Mutations in an antibody Fv against a thioredoxin family protein from Paenibacillus

The target is a thioredoxin family protein from Paenibacillus, possibly a single domain of it: MAITNYNAATYEEIINEGFTIVDFYGEKCGPCEYLSDVLDELIFEMPFLDIIKVNTTVEHDMAEKHNIRGVPMVHFYKDGKLVQDQVGSMTLPQIKEIISNIMY
The starting antibody Fv, numbered sequentially along each chain: VH: QVQLQESGPGLVKPSETLSLTCTVSGGSISNKYYLWGWIRQPPGKGLEWIGSIISSGITYYNPSLKSRVTISVDTSKNQFSLKMNSMTAADTAVYYCARLLVVLIDGNPQDTGRAIDYWGQGTLVTVSS VL: QSALTQPPSVSGAPGQRVAISCTGSSANVEVLHGVHWYQQLPRTAPKLLIYGNNQRPSGVPDRFSGSQSGTSASLVITGLQPEDEADYFCQSLDLSLKAVVFGTGTKVTVL
All structures and binding changes described here were computed by a model that judges predicted interfaces; none was measured.

The first variant carried two VH mutations, tyrosine 33 to arginine in CDR-H1 and glycine 107 to serine in CDR-H3. Computed binding was about unchanged, so the starting design stayed the reference. Tyr33 had packed against the target's Phe48, and Arg33 held no lasting contact; Gly107's slight touch on the target's Tyr104 also went. The pose shifted, however, and other VH residues made up new contacts: Lys32 formed a salt bridge with the target's Asp50, and Thr112 hydrogen-bonded to the backbone of Glu45. These gains may have offset the losses, which included a backbone hydrogen bond from VH Leu104 to Tyr104.

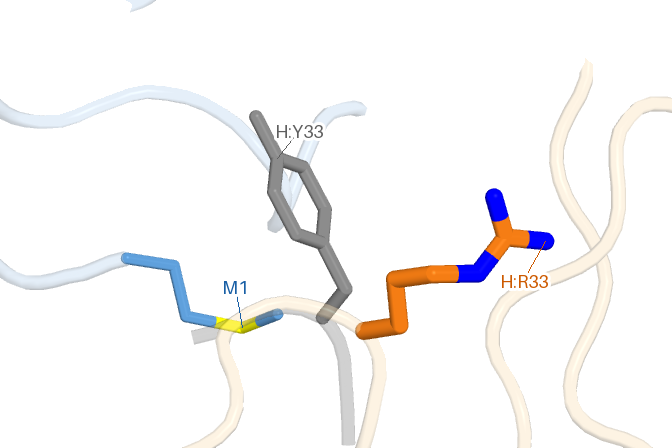
VH tyrosine 33 to arginine near the target's Met1, with the old side chain in gray, the new one in orange, target residues in blue, and the old binder laid onto the new pose. Only one of the repeated predictions is pictured each time, with dashes for its possible hydrogen bonds; the text goes by what most predictions agree on, which may be fewer bonds.

The next variant changed VL leucine 95 to isoleucine, in CDR-L3. Computed binding again hardly moved, and the reference was kept. Leu95 had packed on the target's Phe44, while Ile95 packed on neighboring Glu45 instead. The two side chains are equally greasy and similar in size, which probably explains why so little changed.

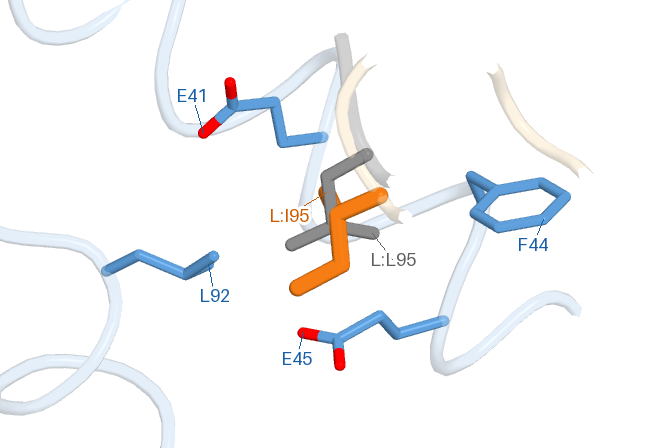
VL leucine 95 to isoleucine beside the target's Glu41, Phe44, Glu45 and Leu92.

In CDR-H3, VH asparagine 108 was then mutated to histidine. Computed binding stayed about level, and the reference did not change. Asn108 had only grazed the target's Ser100, and His108 made no stable contact at all. With so little interaction to begin with, there was probably little to lose.

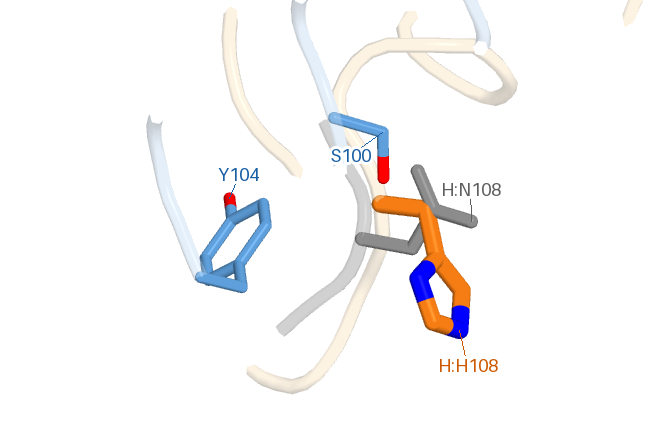
VH asparagine 108 to histidine near the target's Ser100 and Tyr104.

VL lysine 98, also in CDR-L3, was mutated to leucine. Computed binding went down, and the mutation was dropped. Lys98 had packed along Phe44 of the target. The model could not place the variant reliably, so its new contacts cannot be read. One possible reason is the lost positive charge, since acidic Asp40, Glu41 and Glu45 lie close to Phe44 in the target's sequence.

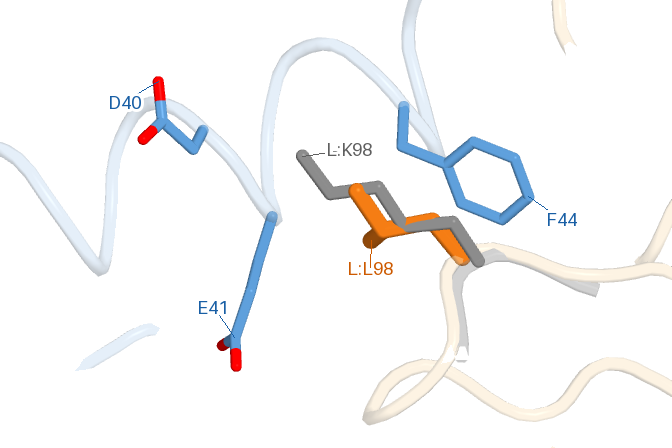
VL lysine 98 to leucine beside the target's Asp40, Glu41 and Phe44.

Two CDR-H3 mutations came together next: VH proline 109 to isoleucine and VH threonine 112 to serine. Computed binding went up, and this variant became the reference. Pro109 had made only a slight contact with Ser100. Ile109 packed on the target's Met46, Lys96 and Ser100, and its backbone hydrogen-bonded to Lys96, as did the backbone of neighboring VH Gln110. Ser112 packed on Glu45, where Thr112 had held nothing steadily. Ile109's larger greasy contact is a likely contributor, but the two mutations were not tested apart.

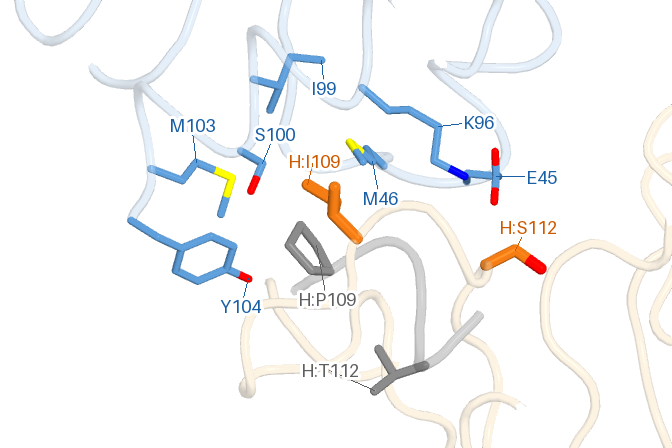
VH proline 109 to isoleucine and threonine 112 to serine near the target's Glu45, Met46, Lys96, Ile99, Ser100, Met103 and Tyr104, with the old binder laid onto the new pose.

VH glycine 113, in the same loop, was mutated to arginine. Computed binding fell, and the reference stood. Gly113 had lightly touched Glu45. Arginine could in principle have attracted that acidic residue, but the model gave no trustworthy placement for it. The jump from the smallest side chain to a long, charged one may simply have been hard to accommodate.

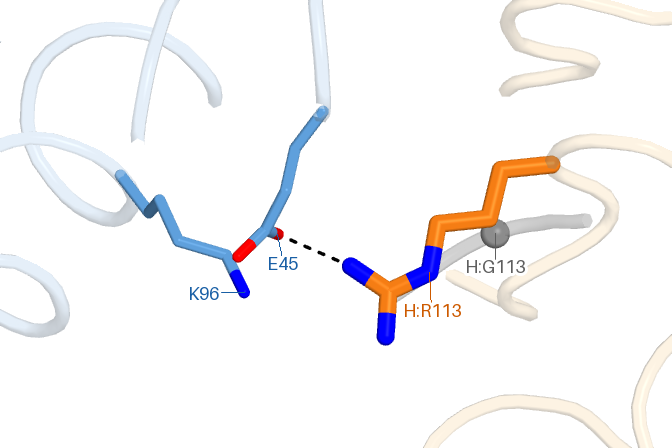
VH glycine 113 to arginine near the target's Glu45 and Lys96.

One position along, VH arginine 114 was mutated to histidine. Computed binding rose, and the variant took over as the reference. The arginine side chain had hydrogen-bonded to the backbone of the target's Phe44 and Glu45. His114 kept both bonds and also packed on Phe44, a contact that its aromatic ring plausibly favored. Elsewhere in VH, Leu35 now packed on the target's Pro47, Val102 on Met46, and Ser112 hydrogen-bonded to Glu45.

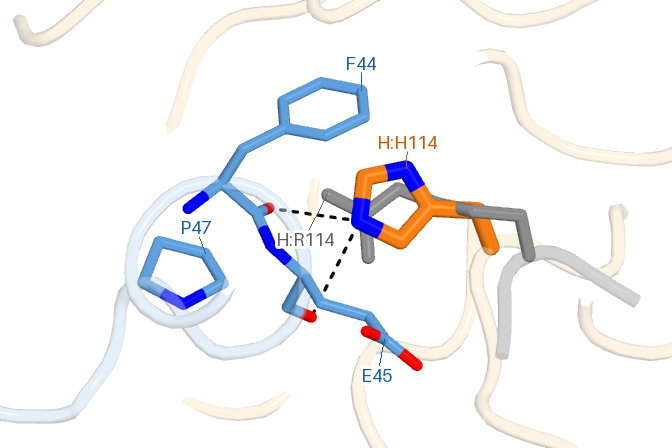
VH arginine 114 to histidine beside the target's Phe44, Glu45 and Pro47.

VH tyrosine 33 came up again, this time mutated to asparagine. Computed binding dropped sharply, and the reference was retained. The packing on Phe48 disappeared, as it had with arginine, but here VH Lys32 also let go of Phe48, and VH Leu35 and Ile54 both lost Pro47. New contacts from Gly107 and Ile109 to Tyr104 and Met103 evidently did not compensate. Small, polar asparagine is a poor substitute for an aromatic ring against Phe48, though the neutral arginine variant shows that losing this one contact need not be costly by itself.

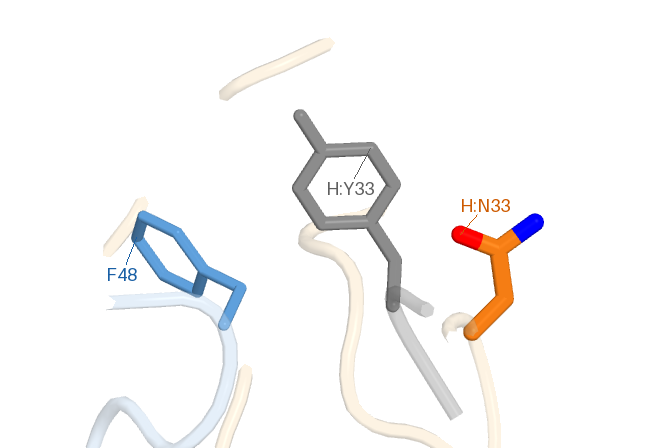
VH tyrosine 33 to asparagine beside the target's Phe48.

In CDR-H2, VH tyrosine 60 was mutated to isoleucine. Computed binding improved, and the variant became the reference. Both side chains packed on Phe44, so the greasy contact survived the loss of the ring and its hydroxyl. Tyr33 gained packing on the target's Met103, while Leu35 lost Pro47 and His114 gave up its contacts with Phe44, keeping its bond to the backbone of Glu45. This mixed exchange does not clearly account for the gain.

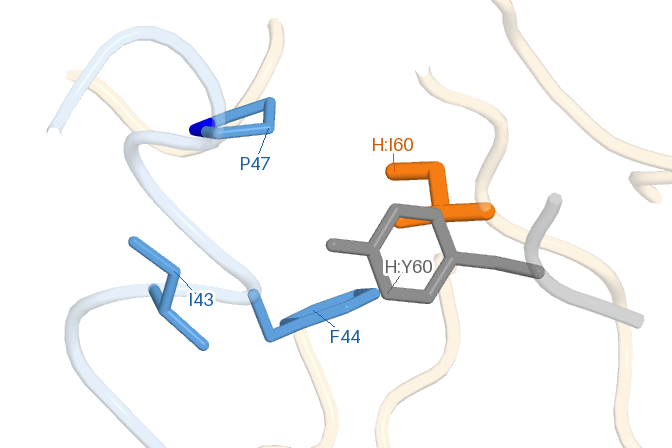
VH tyrosine 60 to isoleucine near the target's Ile43, Phe44 and Pro47.

Another variant paired VH leucine 35 to isoleucine, in CDR-H1, with VL leucine 93 to lysine, in CDR-L3. Computed binding fell steeply, and neither mutation was kept. On paper the contacts looked good: Ile35 packed on Pro47, and Lys93 still packed on Phe44 and Glu45 while adding a salt bridge to Glu45. Against that, Tyr33 lost Met103, and VH Ile58 moved from the target's Met1 to Ala2. These small losses hardly explain so large a drop, and the pair leaves the blame unassigned.

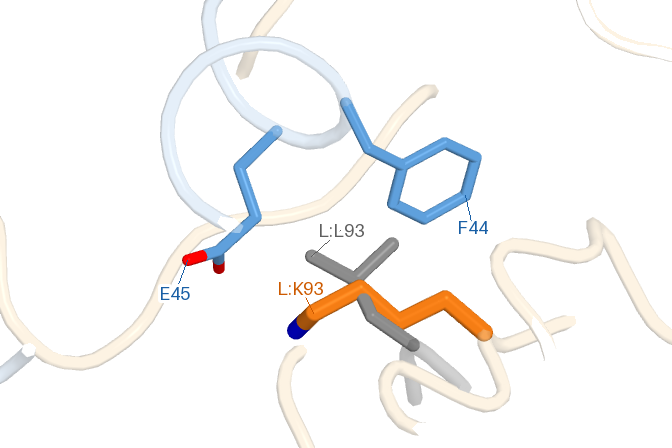
VL leucine 93 to lysine beside the target's Phe44 and Glu45.

Three mutations followed in one variant: VH isoleucine 58 to proline in CDR-H2, VH histidine 114 to tyrosine in CDR-H3, and VL alanine 99 to glycine in CDR-L3. Computed binding was far lower, and the reference held. Ile58 had packed on Met1, His114 had bonded to the backbone of Glu45, and Ala99 had only brushed Phe44. The predicted pose was too uncertain to show what replaced them. Tyrosine is aromatic like histidine but bulkier, so a ring alone may not be enough at 114; still, any of the three could be responsible.

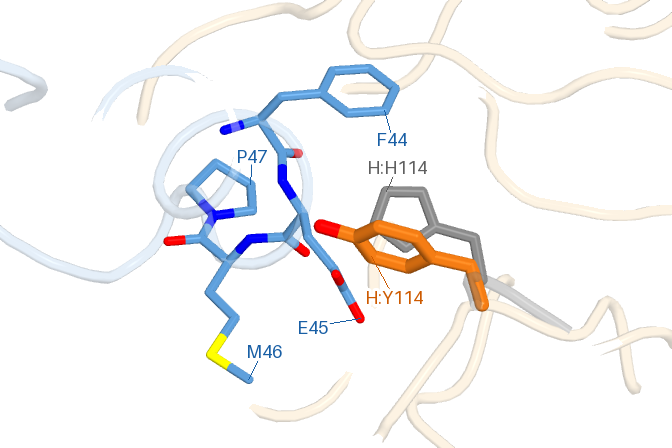
VH histidine 114 to tyrosine near the target's Phe44, Glu45, Met46 and Pro47, with the variant laid onto the earlier design's pose.

VH glutamine 110, in CDR-H3, was mutated to tyrosine. Computed binding declined, and the reference was unchanged. Gln110's side chain had packed on the target's Pro93 and hydrogen-bonded to its backbone, while its own backbone bonded to Lys96. Tyr110 lost all of these and packed on Lys96 and Glu97 instead, and Val102 slipped off Met46. The new packing probably did not repay the lost hydrogen bonds.

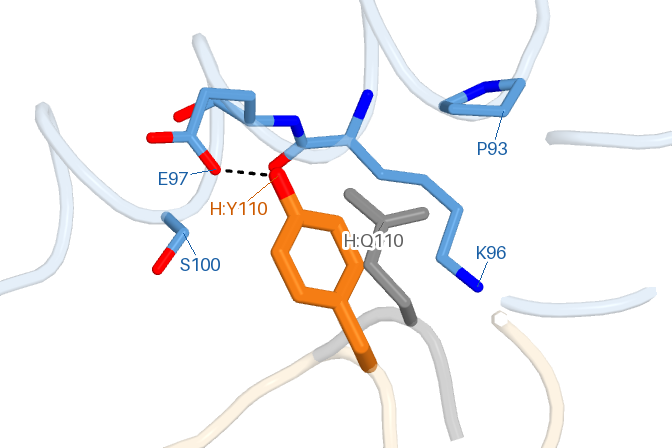
VH glutamine 110 to tyrosine near the target's Pro93, Lys96, Glu97 and Ser100.

The same position changed again in a variant with three mutations: VH isoleucine 105 to methionine and VH glutamine 110 to leucine, both in CDR-H3, plus VL leucine 95 to tyrosine. Computed binding went up, and this variant became the reference. Leu110 gave up Pro93 and packed on Lys96 and Glu97, as Tyr110 had, but it kept the backbone bond to Lys96. Tyr95 retained Glu41 and Phe44, added packing on Glu45 and Leu92, and hydrogen-bonded to Glu45, something leucine's side chain cannot do. Residue 105 had no steady target contact before or after. The contacts point to 95 as a likely source of the gain, but no variant isolated it.

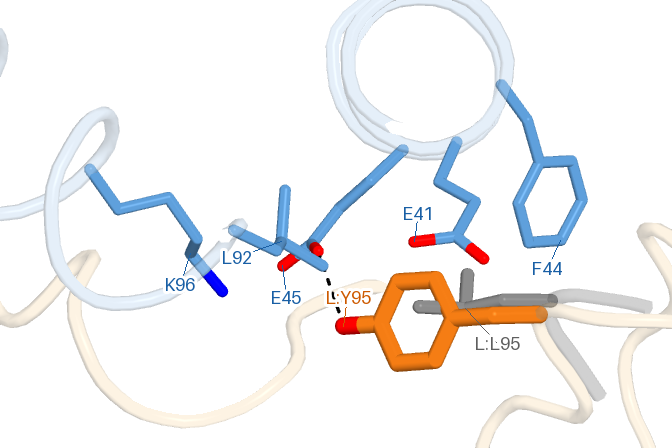
VL leucine 95 to tyrosine beside the target's Glu41, Phe44, Glu45, Leu92 and Lys96.

A further triple combined VH isoleucine 58 to alanine with VL tyrosine 95 to lysine and VL lysine 98 to arginine. Computed binding plunged, and the reference remained. Ile58's packing on Met1, Tyr95's broad contact and Lys98's packing on Asp40 and Phe44 were all put at stake, and the model offered no dependable view of what followed. Alanine's smaller greasy surface and the loss of Tyr95's ring may both have hurt, but the shares cannot be separated.

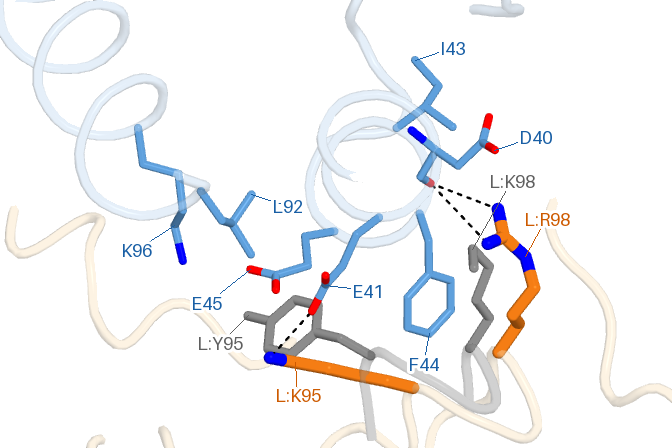
VL tyrosine 95 to lysine and lysine 98 to arginine near the target's Asp40, Glu41, Ile43, Phe44, Glu45, Leu92 and Lys96.

The last variant placed three mutations in CDR-H3: VH glycine 107 to glutamate, serine 112 to alanine and glycine 113 to valine. Computed binding dropped heavily, and the reference was kept. Gly107 lost its backbone hydrogen bond to Tyr104, and Gly113 lost its own to Glu45, although Val113 packed on that residue. Ser112's faint contacts vanished too. Ile109 also came away from Met46 and Ile99 and lost its backbone bond to Lys96. Bulkier side chains at the two glycines may have disturbed the loop, but the mutations cannot be told apart.

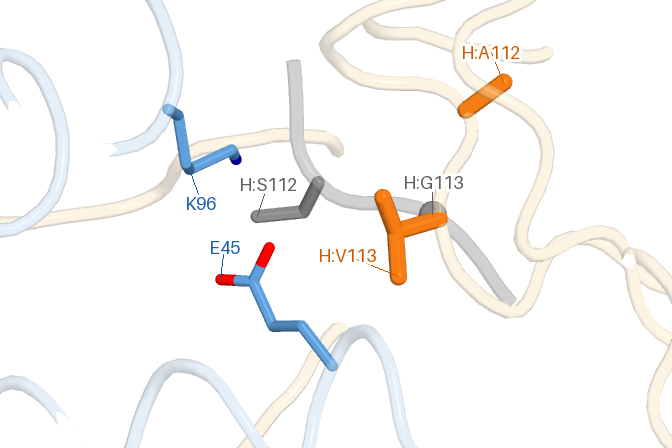
VH glycine 113 to valine and serine 112 to alanine near the target's Glu45 and Lys96.

The best design overall was therefore the variant that introduced VH Met105, VH Leu110 and VL Tyr95, on top of the earlier Ile60, Ile109, Ser112 and His114 in VH. Its computed binding was far above that of the starting design.

Final design: VH: QVQLQESGPGLVKPSETLSLTCTVSGGSISNKYYLWGWIRQPPGKGLEWIGSIISSGITIYNPSLKSRVTISVDTSKNQFSLKMNSMTAADTAVYYCARLLVVLMDGNILDSGHAIDYWGQGTLVTVSS VL: QSALTQPPSVSGAPGQRVAISCTGSSANVEVLHGVHWYQQLPRTAPKLLIYGNNQRPSGVPDRFSGSQSGTSASLVITGLQPEDEADYFCQSLDYSLKAVVFGTGTKVTVL

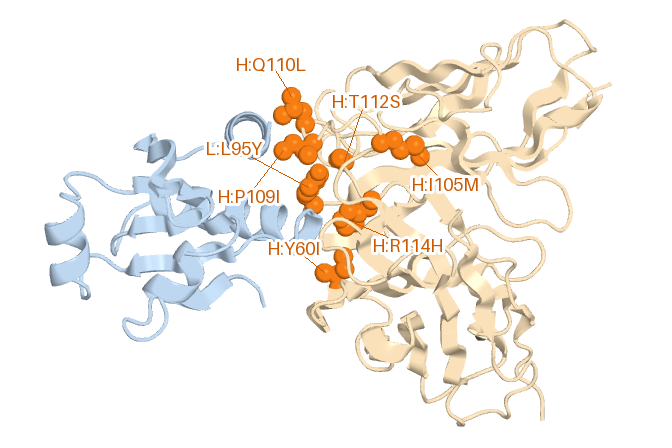
The whole final complex, with the target in pale blue, the binder in pale orange, and the side chains that differ from the start as orange spheres.

The predictions favor a binder that covers the target's greasy patch, Phe44 and Met46 to Phe48, while also bonding to its edges. In VH, an aromatic residue at 33 suits Phe48 and Met103; asparagine was costly there, though arginine was tolerated alongside a shifted pose. Isoleucine at 60 serves Phe44 better than tyrosine. Isoleucine at 58 rests on Met1, and both variants that replaced it did badly, always with other mutations. In CDR-H3, a greasy residue at 109 is favored against Met46, Ile99 and Ser100, and histidine at 114 for bonding to the backbone of Glu45. At 110, leucine kept the backbone bond to Lys96 that tyrosine lost. Glycine looks safest at 113, and probably at 107, where serine was neutral but glutamate belonged to a failed triple.

In VL, tyrosine at 95 can both pack on Phe44 and bond to Glu45, and lysine at 98 is best left alone. Adding positive charge near Glu45 is not a dependable route: arginine at VH 113 lowered computed binding, and lysine at VL 93 or 95 appeared only in combinations that fell far. Above all, the predictions advise against trading CDR-H3's backbone hydrogen bonds for bulkier side chains.